# Substitutions in a helical minibinder against a Heimdallarchaeum hydrogenase maturation protease

The starting design was a 66-residue minibinder that laid two helices against a mostly helical surface of the target, a hydrogenase maturation protease from Heimdallarchaeum. All structures and binding outcomes described here were predicted by computation, and none came from an experiment.

Target sequence: MNKTLILSLGSRVMSDDAIGHVIVQNLQQKKVKADIIQLDTDIFKLNLFFDNHKRIIIIDAIQSSDSPGTVHVIPFHDFEKEIEGKIRGSHFLDMKEGLELLRIANSKIAEAEIFLVGIVIKKIELGTDLTPVLLKKIDEVCNIISDLII

Starting binder sequence: RRRRRRRRSRSRSRRERRRRLGEMLEPKIEEYPAEAEEALDRGDHEEYEESKKILRLLLALYKKLQ

The two are predicted to dock like this:
């Protein structure tokens, strides 16, 4: 049984917003010791795949004043602080509140360590490929996530 | 005295947060029955069952937050 659940959020049709899905696809090819799923933007679907995992790693695009491609590793207990620190995105607020609700509903989710691996993006456009800046970051992000797997 | 005011402030803040979370659930509870019906109409039984599981979760959460 894998102790780590890795999931990606984001639109599959929006350019850099799909970065989490691309990262997850790369992790699947590496056969890392974790359960891996791709979700759209509905964090409540995490409940369908959670199976007593001890660590949950969420991969998502975020917006902030940092350069595109910057990677943040944010534990759940720091999510409110990071909102004040100007990390933004409709995904991030909905994800935070959805996770709060999931932790109320399921004590095993509440006991799990939850991390956001957020990749800073600048724009969300239909149907375009990942920008070169993000393409160059894929291996780095995969390594960061692999170090979080328990 | 000071501990009482801190406790009342934290309690009021927690009630406000629970109220906001409950209000966020309301549109989702309305949304998922429609999504389940659409999935059934398409013959997508997997999505239908998943939508029903999530609806049950949201209803249980809404009840807890009241």
């Amino acid at each position: 049984m894998n102790k780590t659940l890795i999931l990606s959020l984001g639109s599959r049709v929006m350019s850099d917003d799909a970065i989490g899905h691309v990262i997850v696809q790369n992790l699947q090819q590496k056969k890392v010791k974790a359960d891996i799923i791709q979700l759209d933007t509905d964090i409540f679907k995490l409940n369908l795949f959670f199976d007593n995992h001890k660590r949950i790693i969420i991969i998502d695009a975020i917006q902030s004043s940092d350069s595109p491609g910057t990677v943040h590793v944010i534990p759940f207990h720091d999510f409110e602080k990071e909102i004040e620190g100007k990390i933004r995105g409709s995904h991030f607020l909905d994800m935070k509140e959805g996770l709060e609700l999931l932790r109320i509903a399921n004590s095993k989710i509440a006991e799990a360590e939850i991390f956001l691996v957020g990749i800073v993006i600048k724009k969300i456009e239909l149907g375009t490929d990942l920008t070169p800046v993000l393409l160059k970051k894929i291996d780095e992000v995969c390594n960061i996530i692999s170090d979080l797997i328990i | 005295r000071r501990r009482r005011r801190r406790r009342r402030s934290r309690s009021r803040s927690r009630r406000e947060r629970r109220r906001r979370l409950g209000e966020m659930l309301e549109p989702k509870i309305e949304e998922y029955p429609a999504e389940a019906e659409e999935a059934l109409d398409r013959g997508d039984h997997e999505e239908y069952e998943e939508s029903k599981k999530i609806l049950r979760l949201l209803l249980a959460l809404y009840k807890k937050l009241q």

On binder helix 1, R17 formed a salt bridge with target E100, while L21, M24 and L25 covered the patch around target E97 and L101. Y32 made a hydrogen bond to D42 in a target loop. On helix 2, E50, K53 and I54 gathered around target L48, with I54 also reaching target K45. Further along, L57 rested on target N47, L58 on target F44, and L61 on target L101, I104 and A105.

Each mutant was built from, and compared with, the best design so far, termed the reference. All substitutions were in the binder.

## Helix 1 and the target's acidic residues

R17->L/E50->Y was predicted to impair binding and was not kept. In the reference, R17 paired with target E100, and E50 on helix 2 lay against target L48. Leucine cannot form that salt bridge, which may have contributed, but the mutant could not be placed reliably on the target and neither substitution was tested alone.

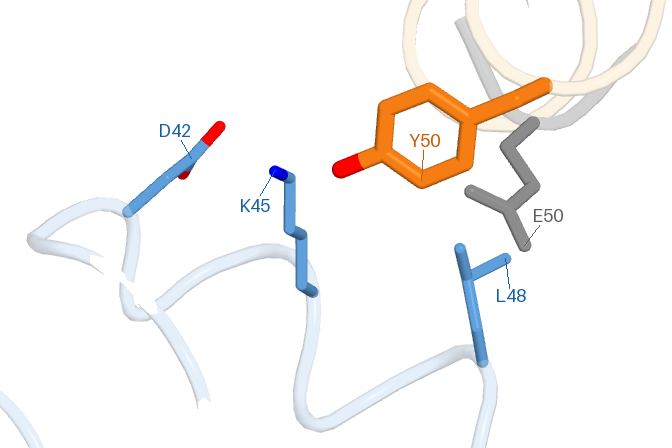
E50->Y beside target D42, K45 and L48, with the old side chain in gray, the new one in orange and target residues in blue. Only one of the repeated predictions is pictured each time, with dashes for its possible hydrogen bonds; the text counts only contacts that most of the models share.

L21->K/L65->I was predicted to improve binding and became the reference. L21 had rested on target E97 and L101. K21 kept the L101 contact and formed salt bridges with target E97 and E100, as suits a side chain with a nonpolar stem and a positive tip. Near the end of helix 2, L65 had grazed target L101 and I104, whereas I65 grazed only L101. Binder K28 also gained a salt bridge with target D42. The new charge pairs offered a plausible explanation, although the effects of the two substitutions were not separated.

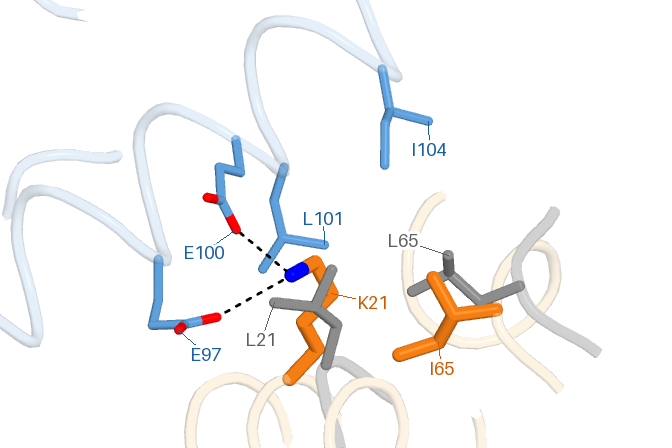
L21->K/L65->I with target E97, E100, L101 and I104.

With K28->N, on helix 1, predicted affinity fell sharply, and the lysine was retained. K28 had both paired with target D42 and leaned on target F44. No dependable bound structure emerged for the mutant, but asparagine, being shorter and neutral, was probably a poor replacement in both roles.

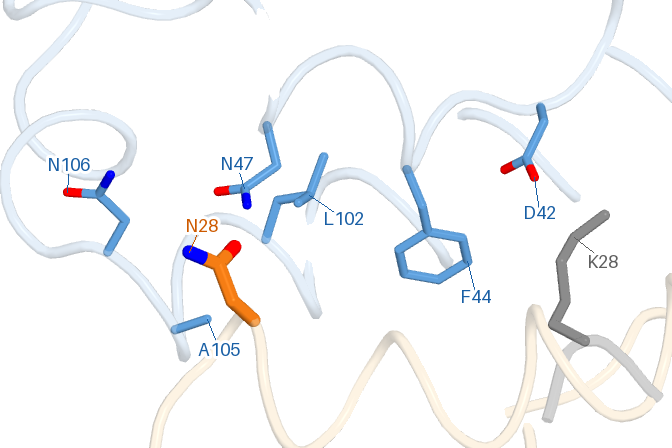
K28->N overlaid on the reference pose, with target residues including D42 and F44.

## The surface around target F44, N47 and L48

The L25->Y/L57->I mutant was much less likely to bind, by the model, and was set aside. In the reference, L25 on helix 1 touched target F44 and L101, and L57 on helix 2 touched target N47. The mutant's position on the target was uncertain. A bulky phenol at 25 or branching close to the backbone at 57 could each have disturbed the fit.

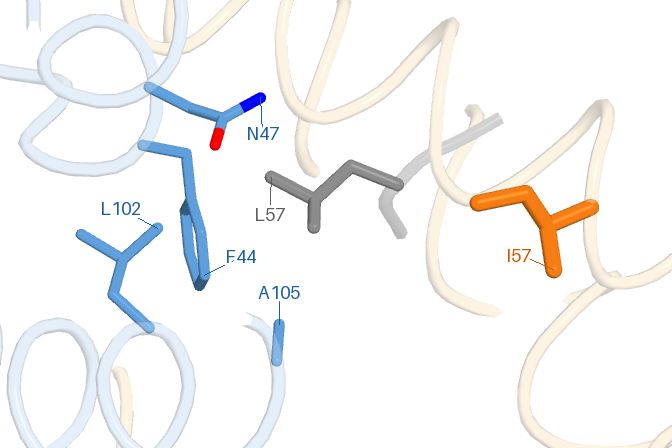
L57->I overlaid on the reference pose, near target F44, N47, L102 and A105.

L57->Q/L58->F, at adjacent positions on helix 2, was predicted to be severely damaging, so the reference stood. The leucines had covered target N47 and F44, respectively, and their replacements could not be assigned trustworthy contacts. Added polarity at 57 and added bulk at 58 were both possible causes.

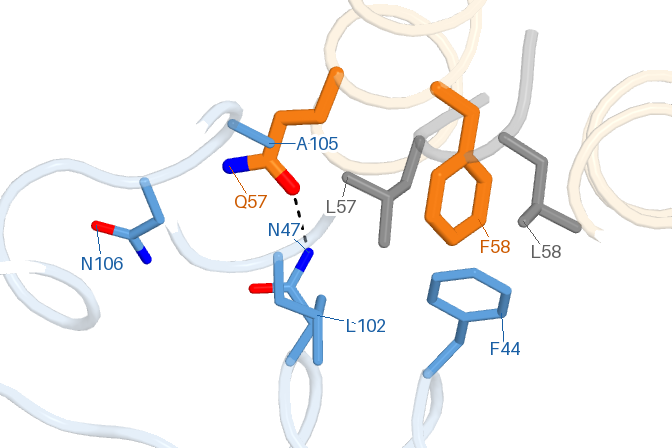
L57->Q/L58->F with target F44, N47, L102, A105 and N106.

L57->Q alone was also predicted to diminish binding greatly and was discarded. The complex again lacked a well-defined arrangement, showing that the change at 57 was sufficient without F58. Although target N47 is polar, an amide opposite it was no substitute for leucine. Nonpolar packing at this position may have supported the interface, the binder's own fold, or both.

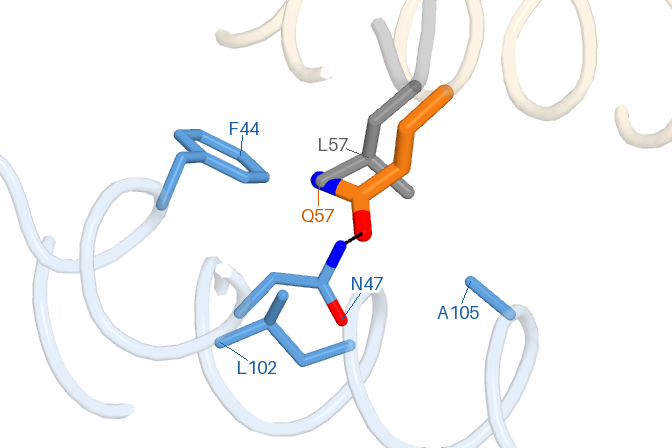
L57->Q with target F44, N47, L102 and A105.

I54->L, on helix 2, was predicted to be tolerated, with no clear gain, and was not adopted. In the reference, I54 contacted target F44 and L48. L54 kept both and reached target K45, while binder L58 lost its contact with target F44. Exchanging aliphatic side chains of equal size appeared to redistribute the packing without improving it.

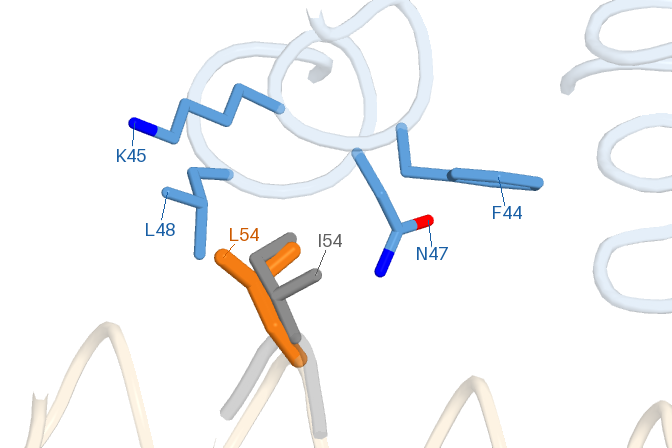
I54->L among target F44, K45, N47 and L48.

For L25->F/I54->V, predicted affinity dropped steeply, and neither substitution was carried forward. L25 and I54 had approached target F44 from different helices, while also touching target L101 and L48, respectively. The model found no convincing placement for the mutant. Enlarging one side chain and shortening the other may have spoiled the fit around the target's ring, even though both stayed hydrophobic.

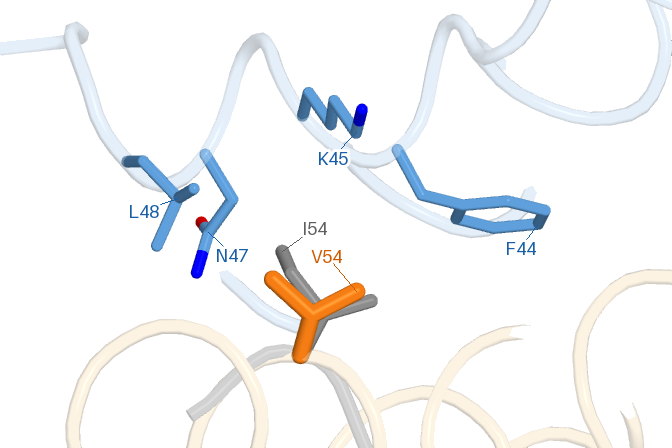
I54->V among target F44, K45, N47 and L48.

## The middle of helix 1 and the neighbouring face of helix 2

P27->R was predicted to boost binding strongly, and it joined K21 and I65 in the new reference. P27 had made no consistent contact with the target, whereas R27 formed a salt bridge with target D94. Removing proline, which lacks the backbone NH needed for helical hydrogen bonding, may also have steadied helix 1. Binder R20 now lay near target K96, and binder E35 near target D42, but any repulsion between these like charges was apparently outweighed.

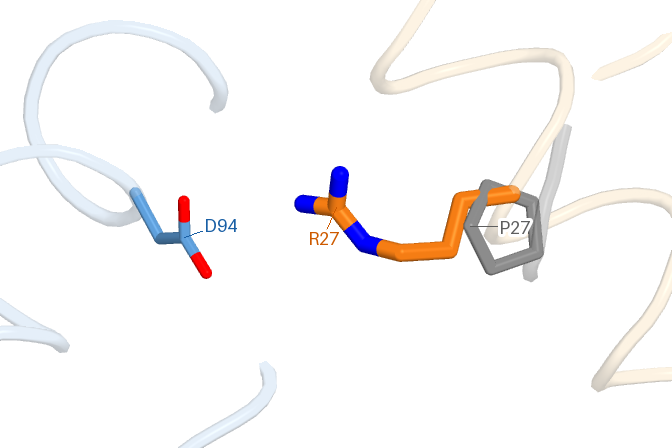
P27->R and target D94.

L58->R made the binder far less likely to bind, by the model, and was rejected. L58 had sat against target F44, and the arginine mutant gave no reliable binding geometry. A long, charged side chain was probably costly to accommodate at this nonpolar contact.

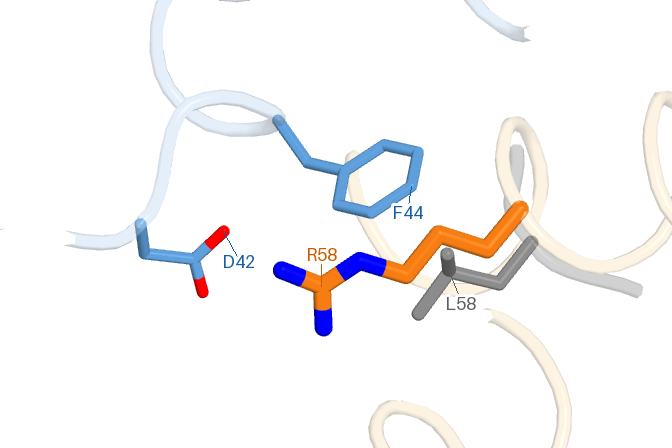
L58->R overlaid on the reference pose, near target D42 and F44.

L25->F/E50->I was predicted to impair binding severely, leaving the reference in place. L25 had contacted target F44 and L101, and E50 target L48, but the mutant's contacts could not be established. Every mutant with an aromatic residue at 25 had fared badly, suggesting limited room there. Each carried a second substitution, however, so that inference remained tentative.

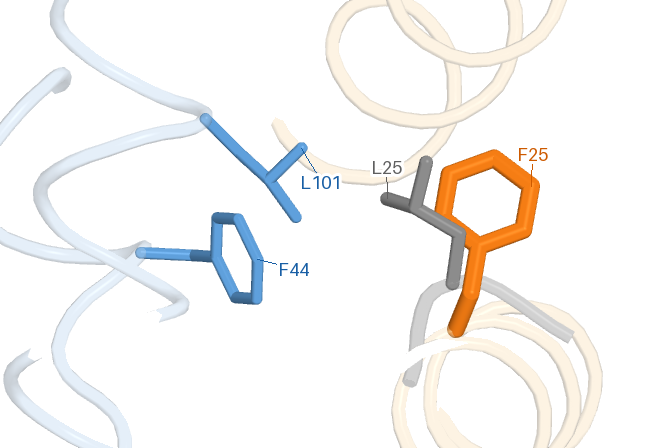
L25->F beside target F44 and L101.

Y32->H/I54->F brought a large fall in predicted affinity and was not retained. Y32 had lain against target D42 and hydrogen-bonded to it, while I54 had met target F44 and L48. How the mutant would sit was unresolved. The shorter histidine might have failed to reach the aspartate, or the phenylalanine might have crowded its neighbours.

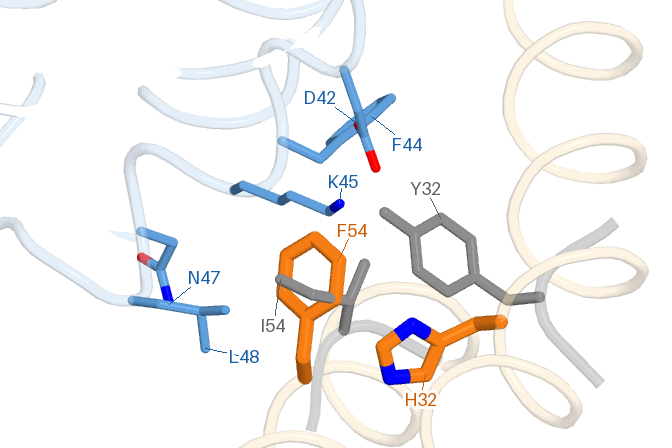
Y32->H/I54->F with target D42, F44, K45, N47 and L48.

L58->N was predicted to be highly damaging, and leucine was kept. With no credible model of the mutant complex, the cause could only be inferred. Asparagine is close to leucine in size but polar, so the result pointed to a need for nonpolar surface against target F44.

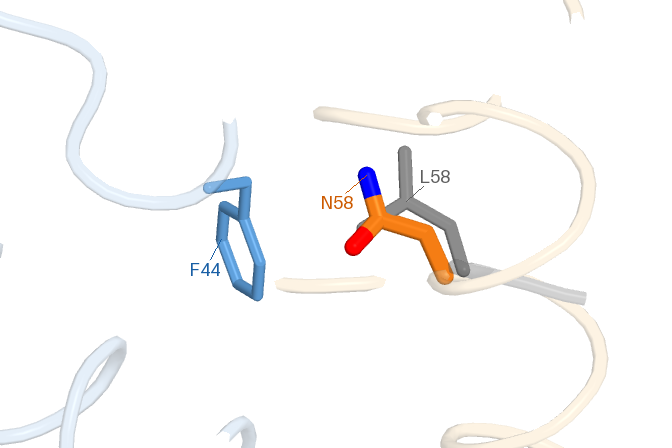
L58->N overlaid on the reference pose, beside target F44.

## The outer stretch of helix 1 and the centre of helix 2

S11->L left predicted binding essentially unchanged and was not carried forward. Neither serine nor leucine at this early position of helix 1 engaged the target consistently, so the added hydrophobic surface had no evident partner. Binder E35 no longer lay close to target D42, but this brought no discernible advantage.

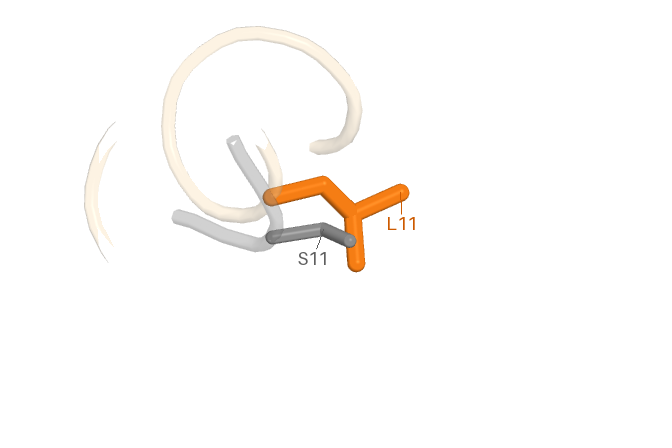
S11->L, with no target residue near enough to be drawn.

I54->M was predicted to diminish binding markedly, and the reference was unchanged. M54 preserved the contacts with target F44 and L48 and added target K45. Elsewhere, binder K28 gained packing against target D42, and Y32 shifted its packing from target D42 to K45. Binder R20 was no longer near target K96, but the salt bridge between R27 and target D94 was also lost. The longer, unbranched methionine may have shifted the binder enough to break that pairing on the other helix.

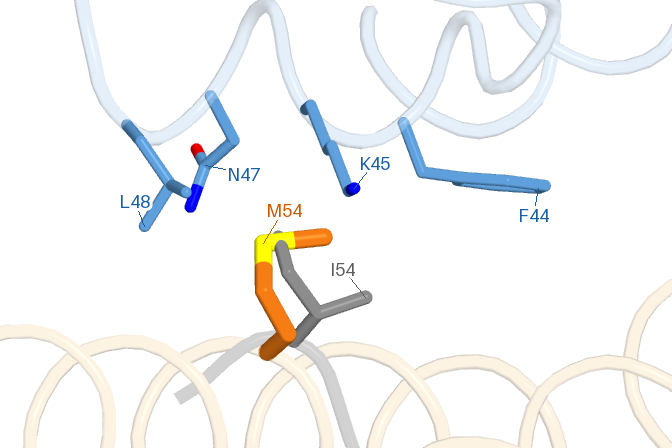
I54->M among target F44, K45, N47 and L48.

With L58->Q, computed affinity fell substantially, and the mutant was dropped. The model could not settle on a bound arrangement once glutamine replaced the leucine facing target F44. As with arginine and asparagine, a polar side chain seemed ill suited to that aromatic surface.

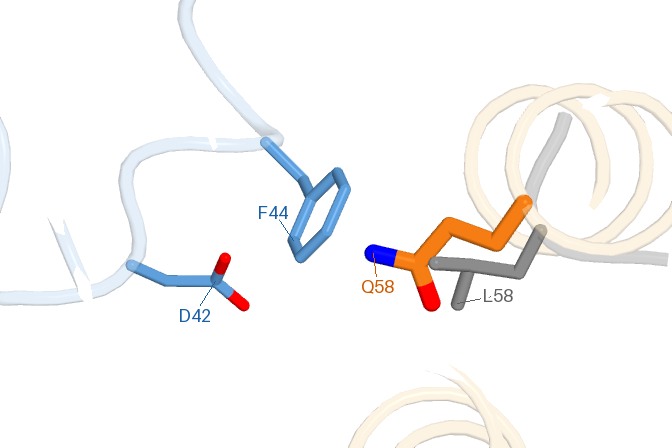
L58->Q overlaid on the reference pose, near target D42 and F44.

## The interface as a whole

The best design carried L21->K/P27->R/L65->I. It was predicted to bind far better than the starting design, and its interface was modelled with confidence.

Final binder sequence: RRRRRRRRSRSRSRRERRRRKGEMLERKIEEYPAEAEEALDRGDHEEYEESKKILRLLLALYKKIQ

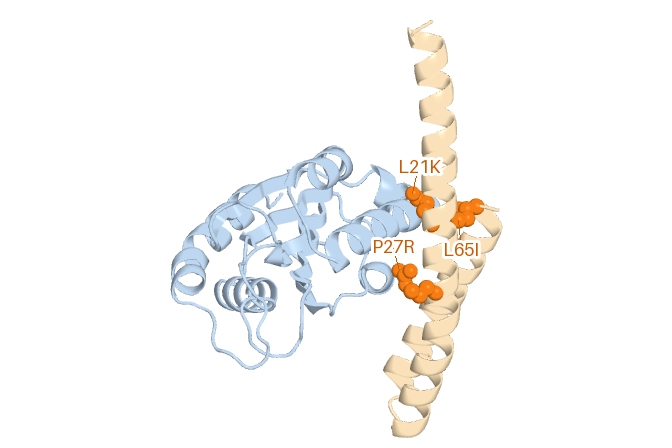
The final complex, with the target in pale blue, the binder in pale orange and side chains that differ from the start as orange spheres.

The predictions favored long, positively charged side chains on helix 1 opposite the target's acidic residues: K21 against E97 and E100, R27 against D94, and K28 against D42. Single substitutions supported the choices at 27 and 28, whereas K21 was introduced only together with I65. Binder R20 also paired with target E97, and Y32 hydrogen-bonded to target D42.

Alongside these charges, the favored interface was largely aliphatic. Binder M24, L25, I54 and L58 surrounded target F44, L57 met target N47, and L61 and I65 lay on target L101. At the margins, E50 and K53 leaned on target L48, and K64 hydrogen-bonded to the backbone of target I104. Several of these residues, including M24 and L61, were never varied.

The predictions favored isoleucine or leucine over methionine at 54, and argued against proline at 27, asparagine at 28, glutamine at 57, and polar or charged residues at 58. Aromatic replacements at 25, 54 and 58 also appeared unfavorable, although they were seen only in double mutants. Overall, the model preferred leucine-sized hydrophobic side chains around target F44, bordered by basic residues long enough to reach the nearby carboxylates.